# Changing a minibinder against an ABM domain-containing protein

The target was an ABM domain-containing protein from Neptunomonas.

Target sequence: MTGVVEVVTFRLAEGFTEMDVAKTCEGINTLLETQAGFQYRSQSHDGKGNWFDIIYWENMQAAHAGSAVFMEHPAGKALCTLIDENTCVVRHMPVLTSTMACEASNQSA

Starting binder: GKEKLEKARKAYLEALPLVVEYFEKRGYDVSLAPDAKEALEKAKTPEELKLAIAAFVYSIPDVTLAEGKKAWESVEEFVEKAVS

Predicted starting complex, target first:
């Protein structure tokens, strides 16, 4: 697999909660599904206020272009307004190996 | 028009090395700079120029969103003045 993983880490700005972040998910997922080379997104936190947004792309160019579009798009800006900007950093890295359990035809179970 | 596009391209190409120097001096990995320059040279619309710089600034490893936005805004102000 020659893909790229994007890892964004951040903390929320004061006054925002997990519920506020959850409200941004549908818009961001809709945006990402339109981006060339987008493969997968997972967002999580460690229960200690540290958030992790992990995104897989087909290649480095797609990842960089996707980040640029995200920052300029209203769906991306909606999440960015919740983030403490001094804590948010990104890395893009080639995927060296990957393995995924098969989730064939049953997506709701 | 095309004349405004070339003015903008020239302004972005002038701004890029300044942004590169700013982050490189602070220890950041600016190895994407050649790709950004190539994207600026190949861009065919003002939006493509804008996205080329955004892709560079927002993809520098470990630069905070706050610093990335500040650098982005500084470049955009420079370009707006250069083409107005």
């Amino acid at each position: 697999m020659t893909g790229v993983v994007e890892v964004v880490t951040f903390r929320l700005a004061e006054g925002f909660t997990e519920m506020d972040v959850a409200k941004t998910c549908e818009g961001i997922n809709t945006l990402l599904e339109t981006q060339a080379g987008f493969q997968y997104r997972s967002q999580s936190h460690d229960g200690k206020g540290n958030w992790f947004d992990i995104i897989y792309w087909e290649n480095m160019q797609a990842a960089h272009a996707g980040s640029a579009v995200f920052m300029e798009h209203p769906a991306g800006k909606a999440l960015c307004t919740l983030i403490d900007e001094n804590t948010c950093v990104v890395r893009h890295m080639p995927v060296l190996t990957s393995t995924m359990a098969c989730e064939a035809s049953n997506q709701s179970a | 028009g095309k004349e405004k596009l070339e003015k903008a391209r020239k302004a972005y190409l002038e701004a890029l090395p300044l942004v590169v120097e700013y982050f490189e001096k602070r220890g950041y990995d600016v190895s994407l700079a050649p790709d950004a320059k190539e994207a600026l040279e190949k861009a065919k619309t003002p939006e493509e120029l804008k996205l080329a710089i955004a892709a560079f600034v927002y993809s520098i490893p470990d630069v905070t969103l706050a610093e990335g936005k500040k650098a982005w805004e500084s470049v955009e102000e420079f370009v707006e003045k250069a083409v107005s």

All structures and binding effects here were computed rather than measured, so experiments might show something different.

## The binder's loop and its flanking helices

The first mutant was V63A+S74E. In the starting binder, which served as the parent, loop residue V63 grazed the target's C88 and V89, while S74 on helix 4 had no lasting contact. When introduced, the pair improved predicted binding, and this mutant became the parent. A63 also brushed the target's V90, and E74 stayed clear. A smaller side chain may have let the loop settle against the target's strand, though neither change was tested alone.

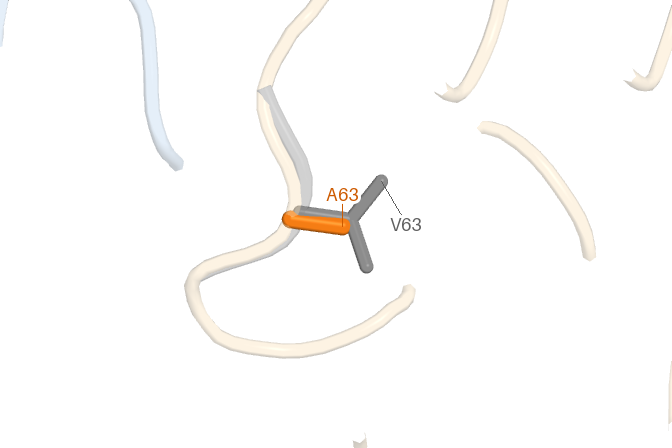
V63A, with the old side chain gray and the new one orange; target residues, blue in these close-ups, are too distant to appear here. In every panel, a dashed line is a polar contact in that particular model; the text counts only contacts that most of the models share.

A54S+L65A changed A54 on helix 3, which rested on the target's A68, and L65 on helix 4, which lay against the target's M71, E85 and C88 and made backbone hydrogen bonds to the latter two. If tested, it was expected to come out far behind the parent. The complex could not be modelled reliably. Shortening the leucine probably removed hydrophobic packing, although the polar serine may also have cost something.

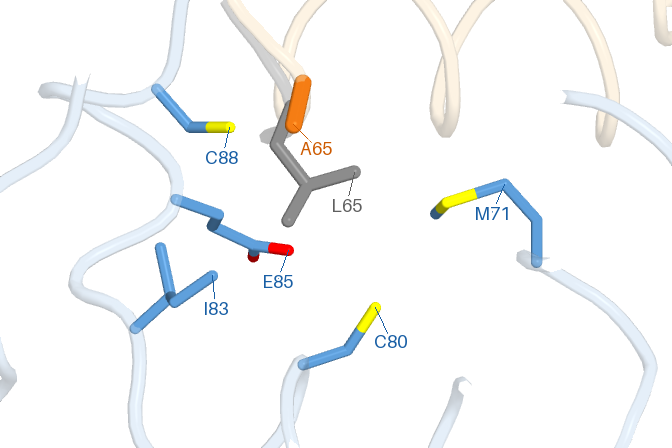
L65A among the target's M71, C80, I83, E85 and C88.

In L32K+L51T+K69A, loop residue L32 had touched the target's H64, L51 on helix 3 had covered the target's A68 and V69, and K69 on helix 4 had formed a salt bridge with the target's E85. Modelled binding dropped steeply, and no dependable arrangement emerged. Giving up two hydrophobic side chains and a charge pair together could explain this.

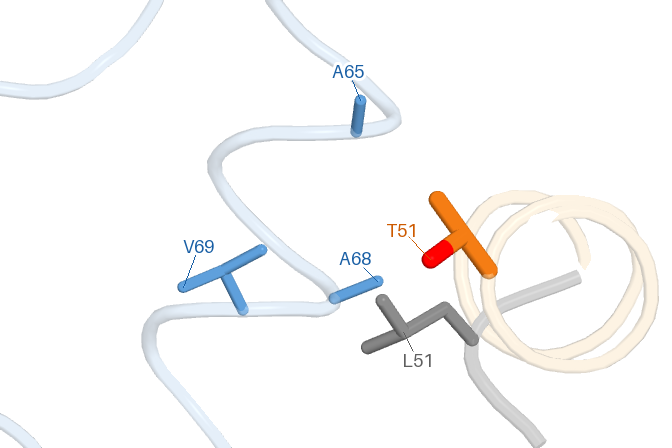
L51T beside the target's A65, A68 and V69.

L51V+A55L+P61A altered L51 again, along with A55 on helix 3, which sat against the target's H64, and loop residue P61, which skimmed the target's V90. This mutant was predicted to show much weaker binding than the parent. Its position on the target was uncertain. Leucine may have been too bulky for the alanine's place, or losing proline may have loosened the loop.

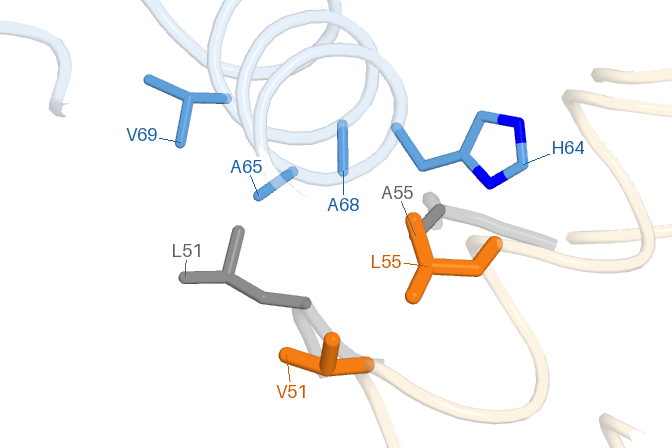
A55L and L51V with the target's H64, A65, A68 and V69.

A54N+D62H+A63R replaced A54, on the target's A68, and two loop residues. D62 had a backbone hydrogen bond to the target's V90 and a salt bridge to its R91, while A63 lightly met the target's C88 through V90. Introducing these changes gave a large decline in computed binding. With no trustworthy complex to inspect, one possible reason was that removing an acid and adding an arginine created repulsion near the target's R91.

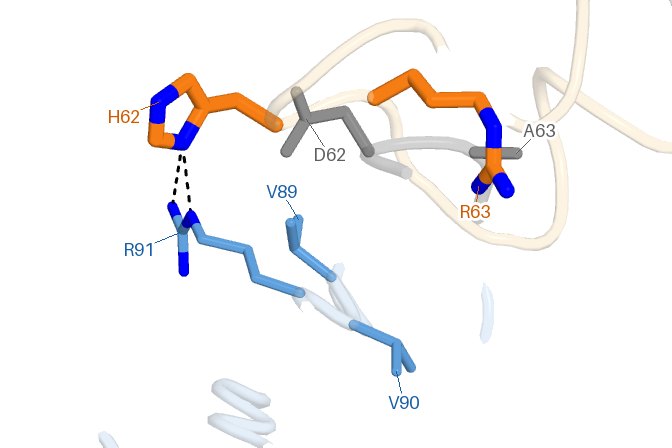
D62H and A63R by the target's V89, V90 and R91.

## Around the target's H64, A68 and E72

A54M+I60R+G68M returned to the alanine on the target's A68. Loop residue I60 had only grazed the target's V90, and G68 on helix 4 had no regular partner. Changed this way, the binder was predicted to bind more strongly, and it became the new parent. M54 kept the target's A68 and reached its E72, while R60 and M68 brushed its V90. The binder's D35 now met the target's M60 and Q61 and hydrogen-bonded to its H64, as the binder's L32 and L51 lost their packing. Methionine's flexible, nonpolar chain plausibly covered more of the target's helix, but the credit belonged to the set.

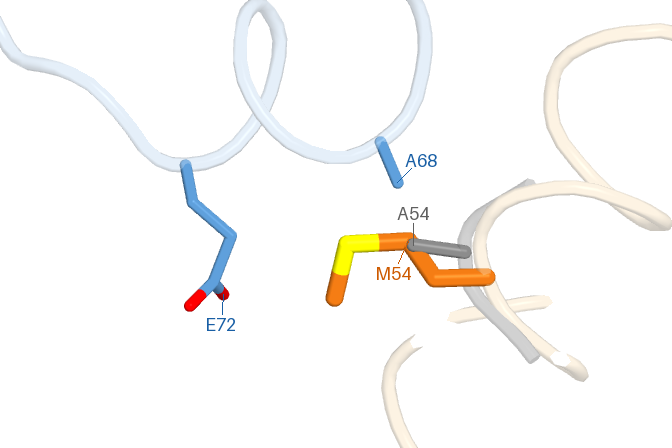
A54M next to the target's A68 and E72.

A55M+Y58L changed two helix 3 residues, which leaned on the target's H64 and M71 respectively. When introduced, the pair severely impaired predicted binding. M55 touched the target's Q61 and H64, and L58 touched its S67, A68 and M71. The wider contacts did not explain the loss; crowding at binder position 55 or removal of the aromatic ring might have.

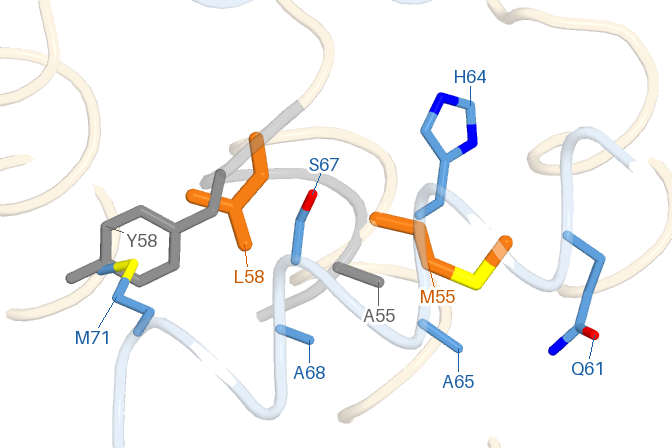
Y58L and A55M with the target's Q61, H64, S67, A68 and M71.

In L51M+M54K+Y58H, L51 had just reached the target's A68, M54 had spanned its A68 and E72, and Y58 had rested on its M71. In a test, this mutant was expected to fall behind the parent. M51 lay on the target's A68 and V69, H58 kept its M71, and K54 added contact with that methionine and a salt bridge to its E72. However, the binder's E47 came close to the same glutamate, and the binder's D35 lost its contacts. Repulsion and a more polar helix face may have outweighed the new bridge.

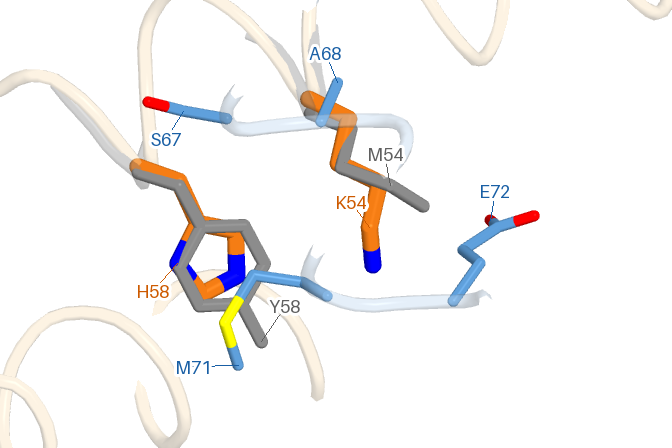
M54K and Y58H facing the target's S67, A68, M71 and E72.

## Along both sides of the interface

D35E+A66V+M68V involved D35 on helix 2, which met the target's M60, Q61 and H64, and M68, which skimmed its V90. A66 on helix 4 had nestled against the target's E85 and N86, with a backbone hydrogen bond to the former. Binding fell sharply in the model, leaving no credible placement. Valine branches close to the backbone and suits helices poorly, so the two valines may have disturbed helix 4.

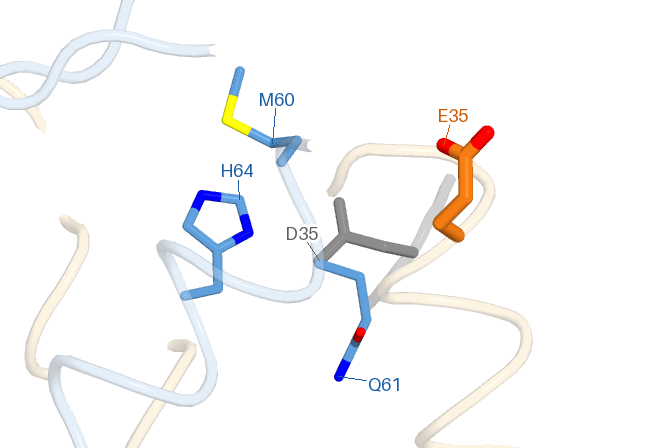
D35E, laid onto the parent's pose, with the target's M60, Q61 and H64.

L51M+T64V changed L51, still just reaching the target's A68, and loop residue T64, which lay against its N86. The mutant was predicted to show far weaker binding than the parent. M51 spread over the target's A68, V69 and E72, V64 kept its N86, and the binder's D35 disengaged. These contacts did not readily explain so large a loss. Threonine just before a helix often caps it through its hydroxyl, which valine lacks, but that role was only a possibility here.

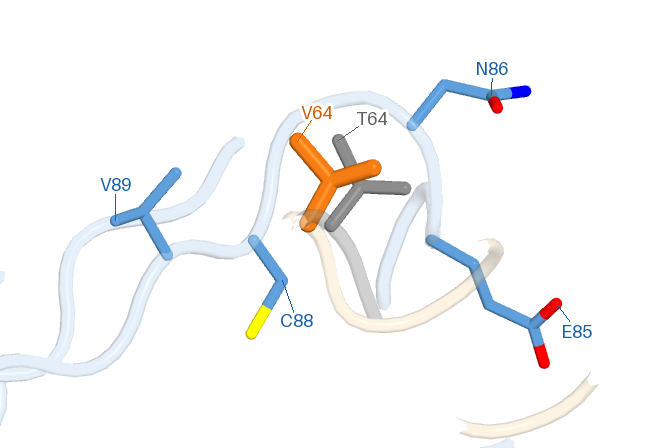
T64V near the target's E85, N86, C88 and V89.

L51K+S59A+L65R combined a change at L51 with changes to S59, on helix 3 against the target's H64, and L65, seated among the target's M71, C80, E85 and C88. What came of it was a steep decline in predicted binding. K51 had no stable partner, while A59 stayed on the target's H64. R65 retained the backbone hydrogen bonds but stopped packing against the target's E85, and a salt bridge from the binder's K50 to the target's E72 disappeared. Placing a charge among sulfur-containing, largely nonpolar side chains was a likely cost.

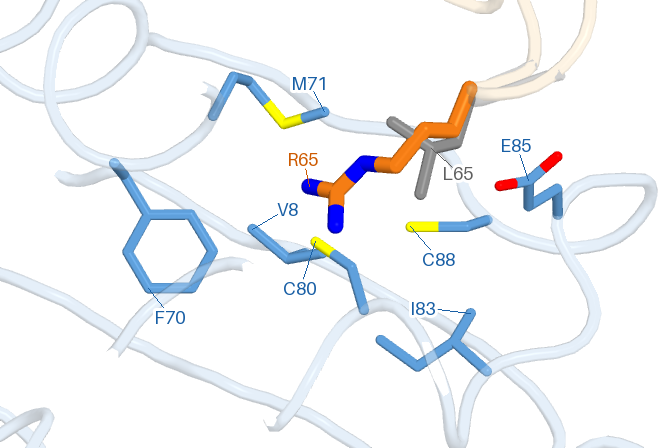
L65R among the target's V8, F70, M71, C80, I83, E85 and C88.

E47K+W72M changed residues on helices 3 and 4, neither in steady contact with the target. So changed, the binder was expected to bind about as strongly, and the parent was retained. Neither new side chain engaged the target. The binder's L51 settled onto the target's A68 while the binder's D35 lost its contacts, suggesting that those contacts were dispensable or could be offset.

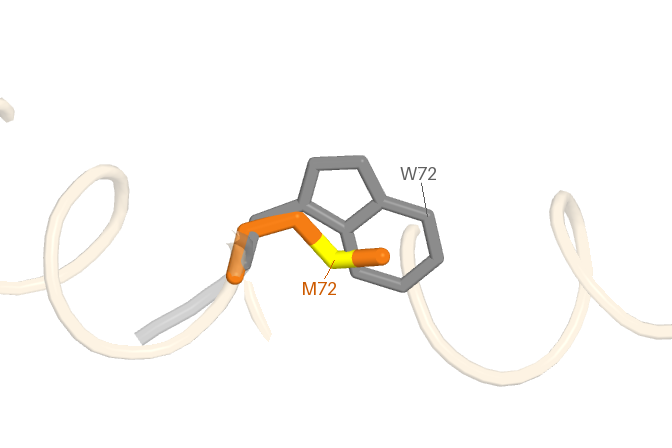
W72M, with no target residue near enough to draw.

In M54R+A55K+A63V, the old residues had covered the target's A68 and E72, pressed on its H64, and grazed its C88 and V89, respectively. When introduced, the changes greatly impaired modelled binding. R54 formed a salt bridge with the target's E72 but left its A68, and the binder's K50 lost its own bridge. K55 touched the target's H64 and A65, and V63 kept the same light contacts. The mutant seemingly traded one charge pair for another while sacrificing nonpolar packing.

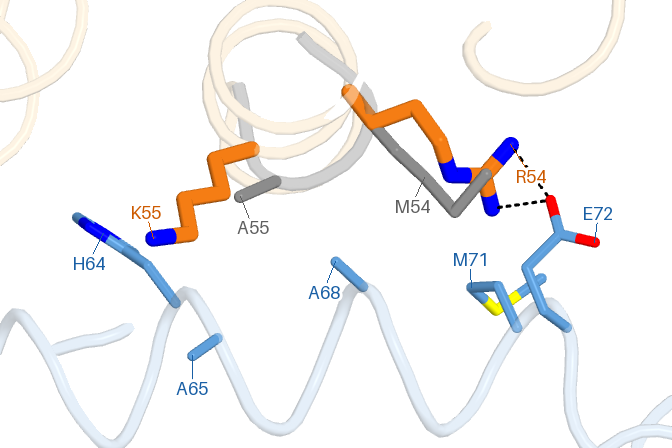
M54R and A55K with the target's H64, A65, A68, M71 and E72.

## The start of helix 4

L65Y+A66V+K69F changed three residues that all touched the target's E85. L65 also met its M71, C80 and C88, A66 met its N86, and K69 lay on its M71 while supplying the salt bridge to that glutamate. If tested, this mutant was expected to trail the parent by a wide margin. No reliable complex was found. Two aromatic rings may have overfilled the site, and phenylalanine could not replace lysine's charge.

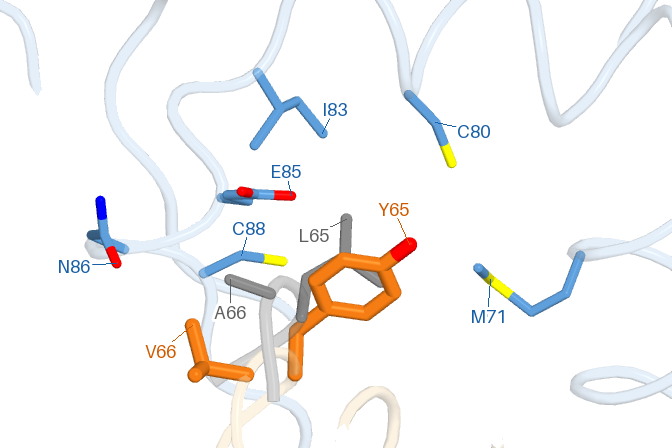
L65Y and A66V by the target's M71, C80, I83, E85, N86 and C88.

R60Y+P61Y+L65F replaced the same leucine and two loop residues that skimmed the target's V90. Computed binding dropped heavily, and the binder could not be placed with confidence. Alanine, arginine, tyrosine and phenylalanine at binder position 65 had now all accompanied large losses. That suggested a site shaped for leucine, although each had come with other changes.

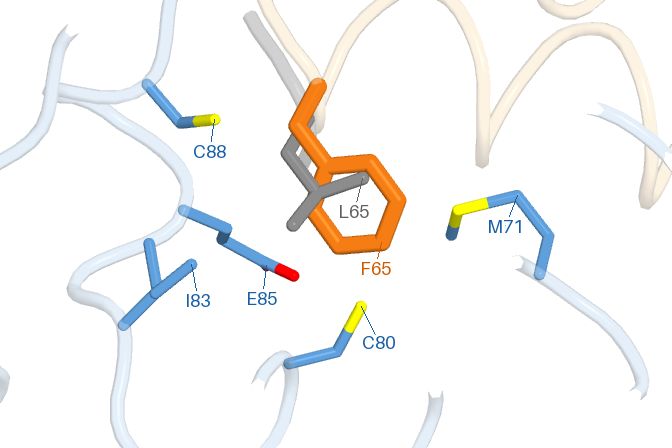
L65F amid the target's M71, C80, I83, E85 and C88.

## Near the target's H64 and V90

D35E+A55L+A63V changed D35 and A55, which both contacted the target's H64, and A63, which brushed its C88 and V89. The mutant was predicted to show much weaker binding than the parent, and its bound arrangement remained unresolved. D35E, A55L and A63V had each appeared in an earlier loss, so crowding at binder position 55 was only one candidate explanation.

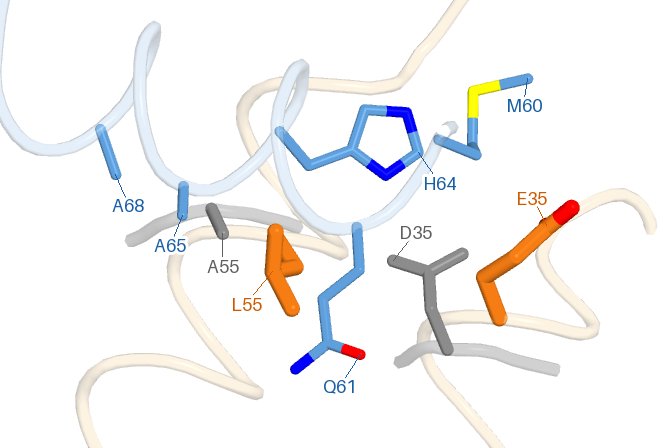
A55L and D35E with the target's M60, Q61, H64, A65 and A68.

P61L+A63L+A66Q enlarged two loop residues that lightly touched the target's C88 to V90 stretch, plus the alanine against its E85 and N86. Introducing them produced a large decline in predicted binding, with no convincing complex. The added bulk may have kept the two backbones too far apart to hydrogen-bond.

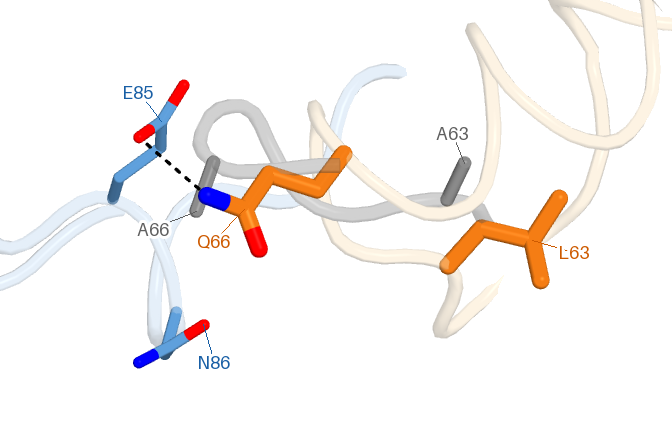
A66Q and A63L alongside the target's E85 and N86.

A33S+A55E changed two alanines at the target's H64: A33 on helix 2 grazed it, and A55 rested on it. With these changes, the binder was expected to bind less strongly. S33 kept the faint contact, and E55 touched the target's H64 and A65. The binder's D35 left the target's M60, and the binder's K50 lost its bridge to the target's E72. A longer side chain at binder position 55 may have nudged helix 3 out of place.

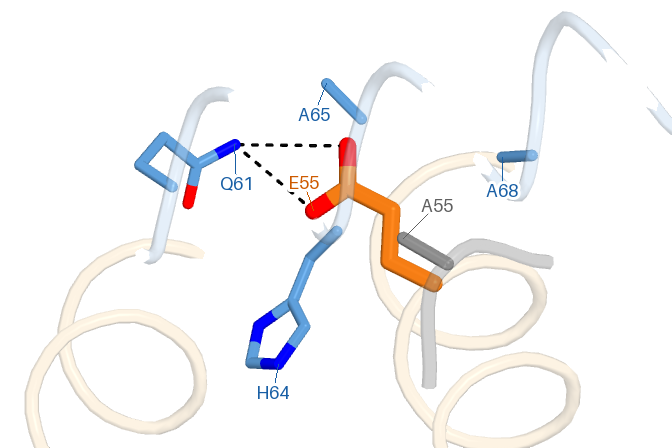
A55E near the target's Q61, H64, A65 and A68.

In L32D+D62G+W72M, neither L32 nor W72 had a steady partner in the parent, whereas D62 held a salt bridge to the target's R91. Binding rose in the model, and all three changes were kept. G62 gave up the bridge and made a backbone hydrogen bond to the target's V90, as D62 had in earlier designs. D32 brushed the target's H64, and M72 stayed clear. The binder's L51 and M54 gained packing on the target's A68 and M71 respectively, while the binder's D35 disengaged. Glycine's flexibility may have helped the loop align with the strand, though its effect was not isolated.

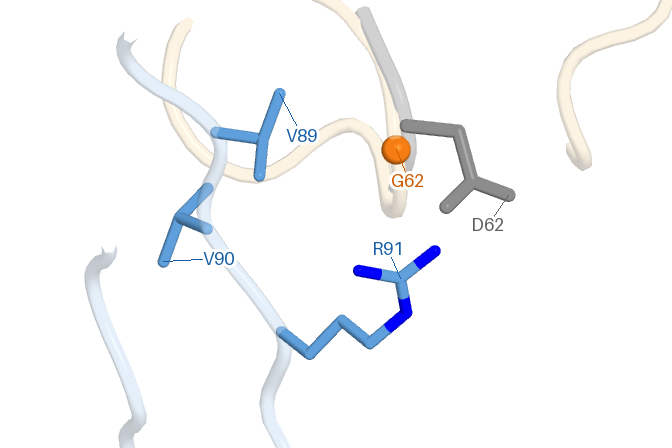
D62G beside the target's V89, V90 and R91.

## The interface as a whole

That mutant was the best design overall, predicted to bind far better than the start and modelled with a confident interface. It carried L32D+A54M+I60R+D62G+V63A+G68M+W72M+S74E.

Final binder: GKEKLEKARKAYLEALPLVVEYFEKRGYDVSDAPDAKEALEKAKTPEELKLAIMAFVYSRPGATLAEMKKAMEEVEEFVEKAVS

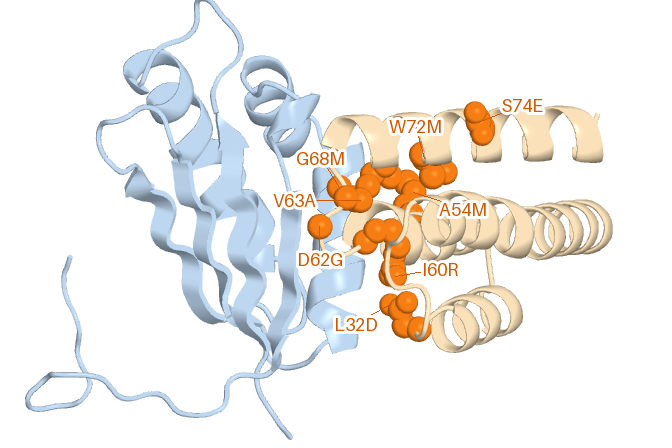
The final complex, with the target pale blue, the binder pale orange and side chains that differ from the start as orange spheres.

The predictions favored a largely nonpolar face on binder helix 3. L51 lay on the target's A68, a long, flexible M54 spanned its A68, M71 and E72, and aromatic Y58 met its M71. Small residues, the binder's A55 and S59, suited the target's H64.

In the loop and helix 4, they favored close backbone contact, with hydrogen bonds from G62 to the target's V90, from L65 to its E85 and C88, and from A66 to its E85. This went with small side chains at binder positions 62, 63 and 66, leucine at 65, T64 against the target's N86 and M68 against its V90. The binder's K50 and K69 supplied positive charges for the target's E72 and E85.

Because changes always came in groups, the cautions remained inferences. The predictions argued against enlarging binder positions 55, 63 or 66, putting polar or charged residues at 54, and replacing Y58, T64, L65 or K69. Extra contacts or a new salt bridge were not enough to make a design better.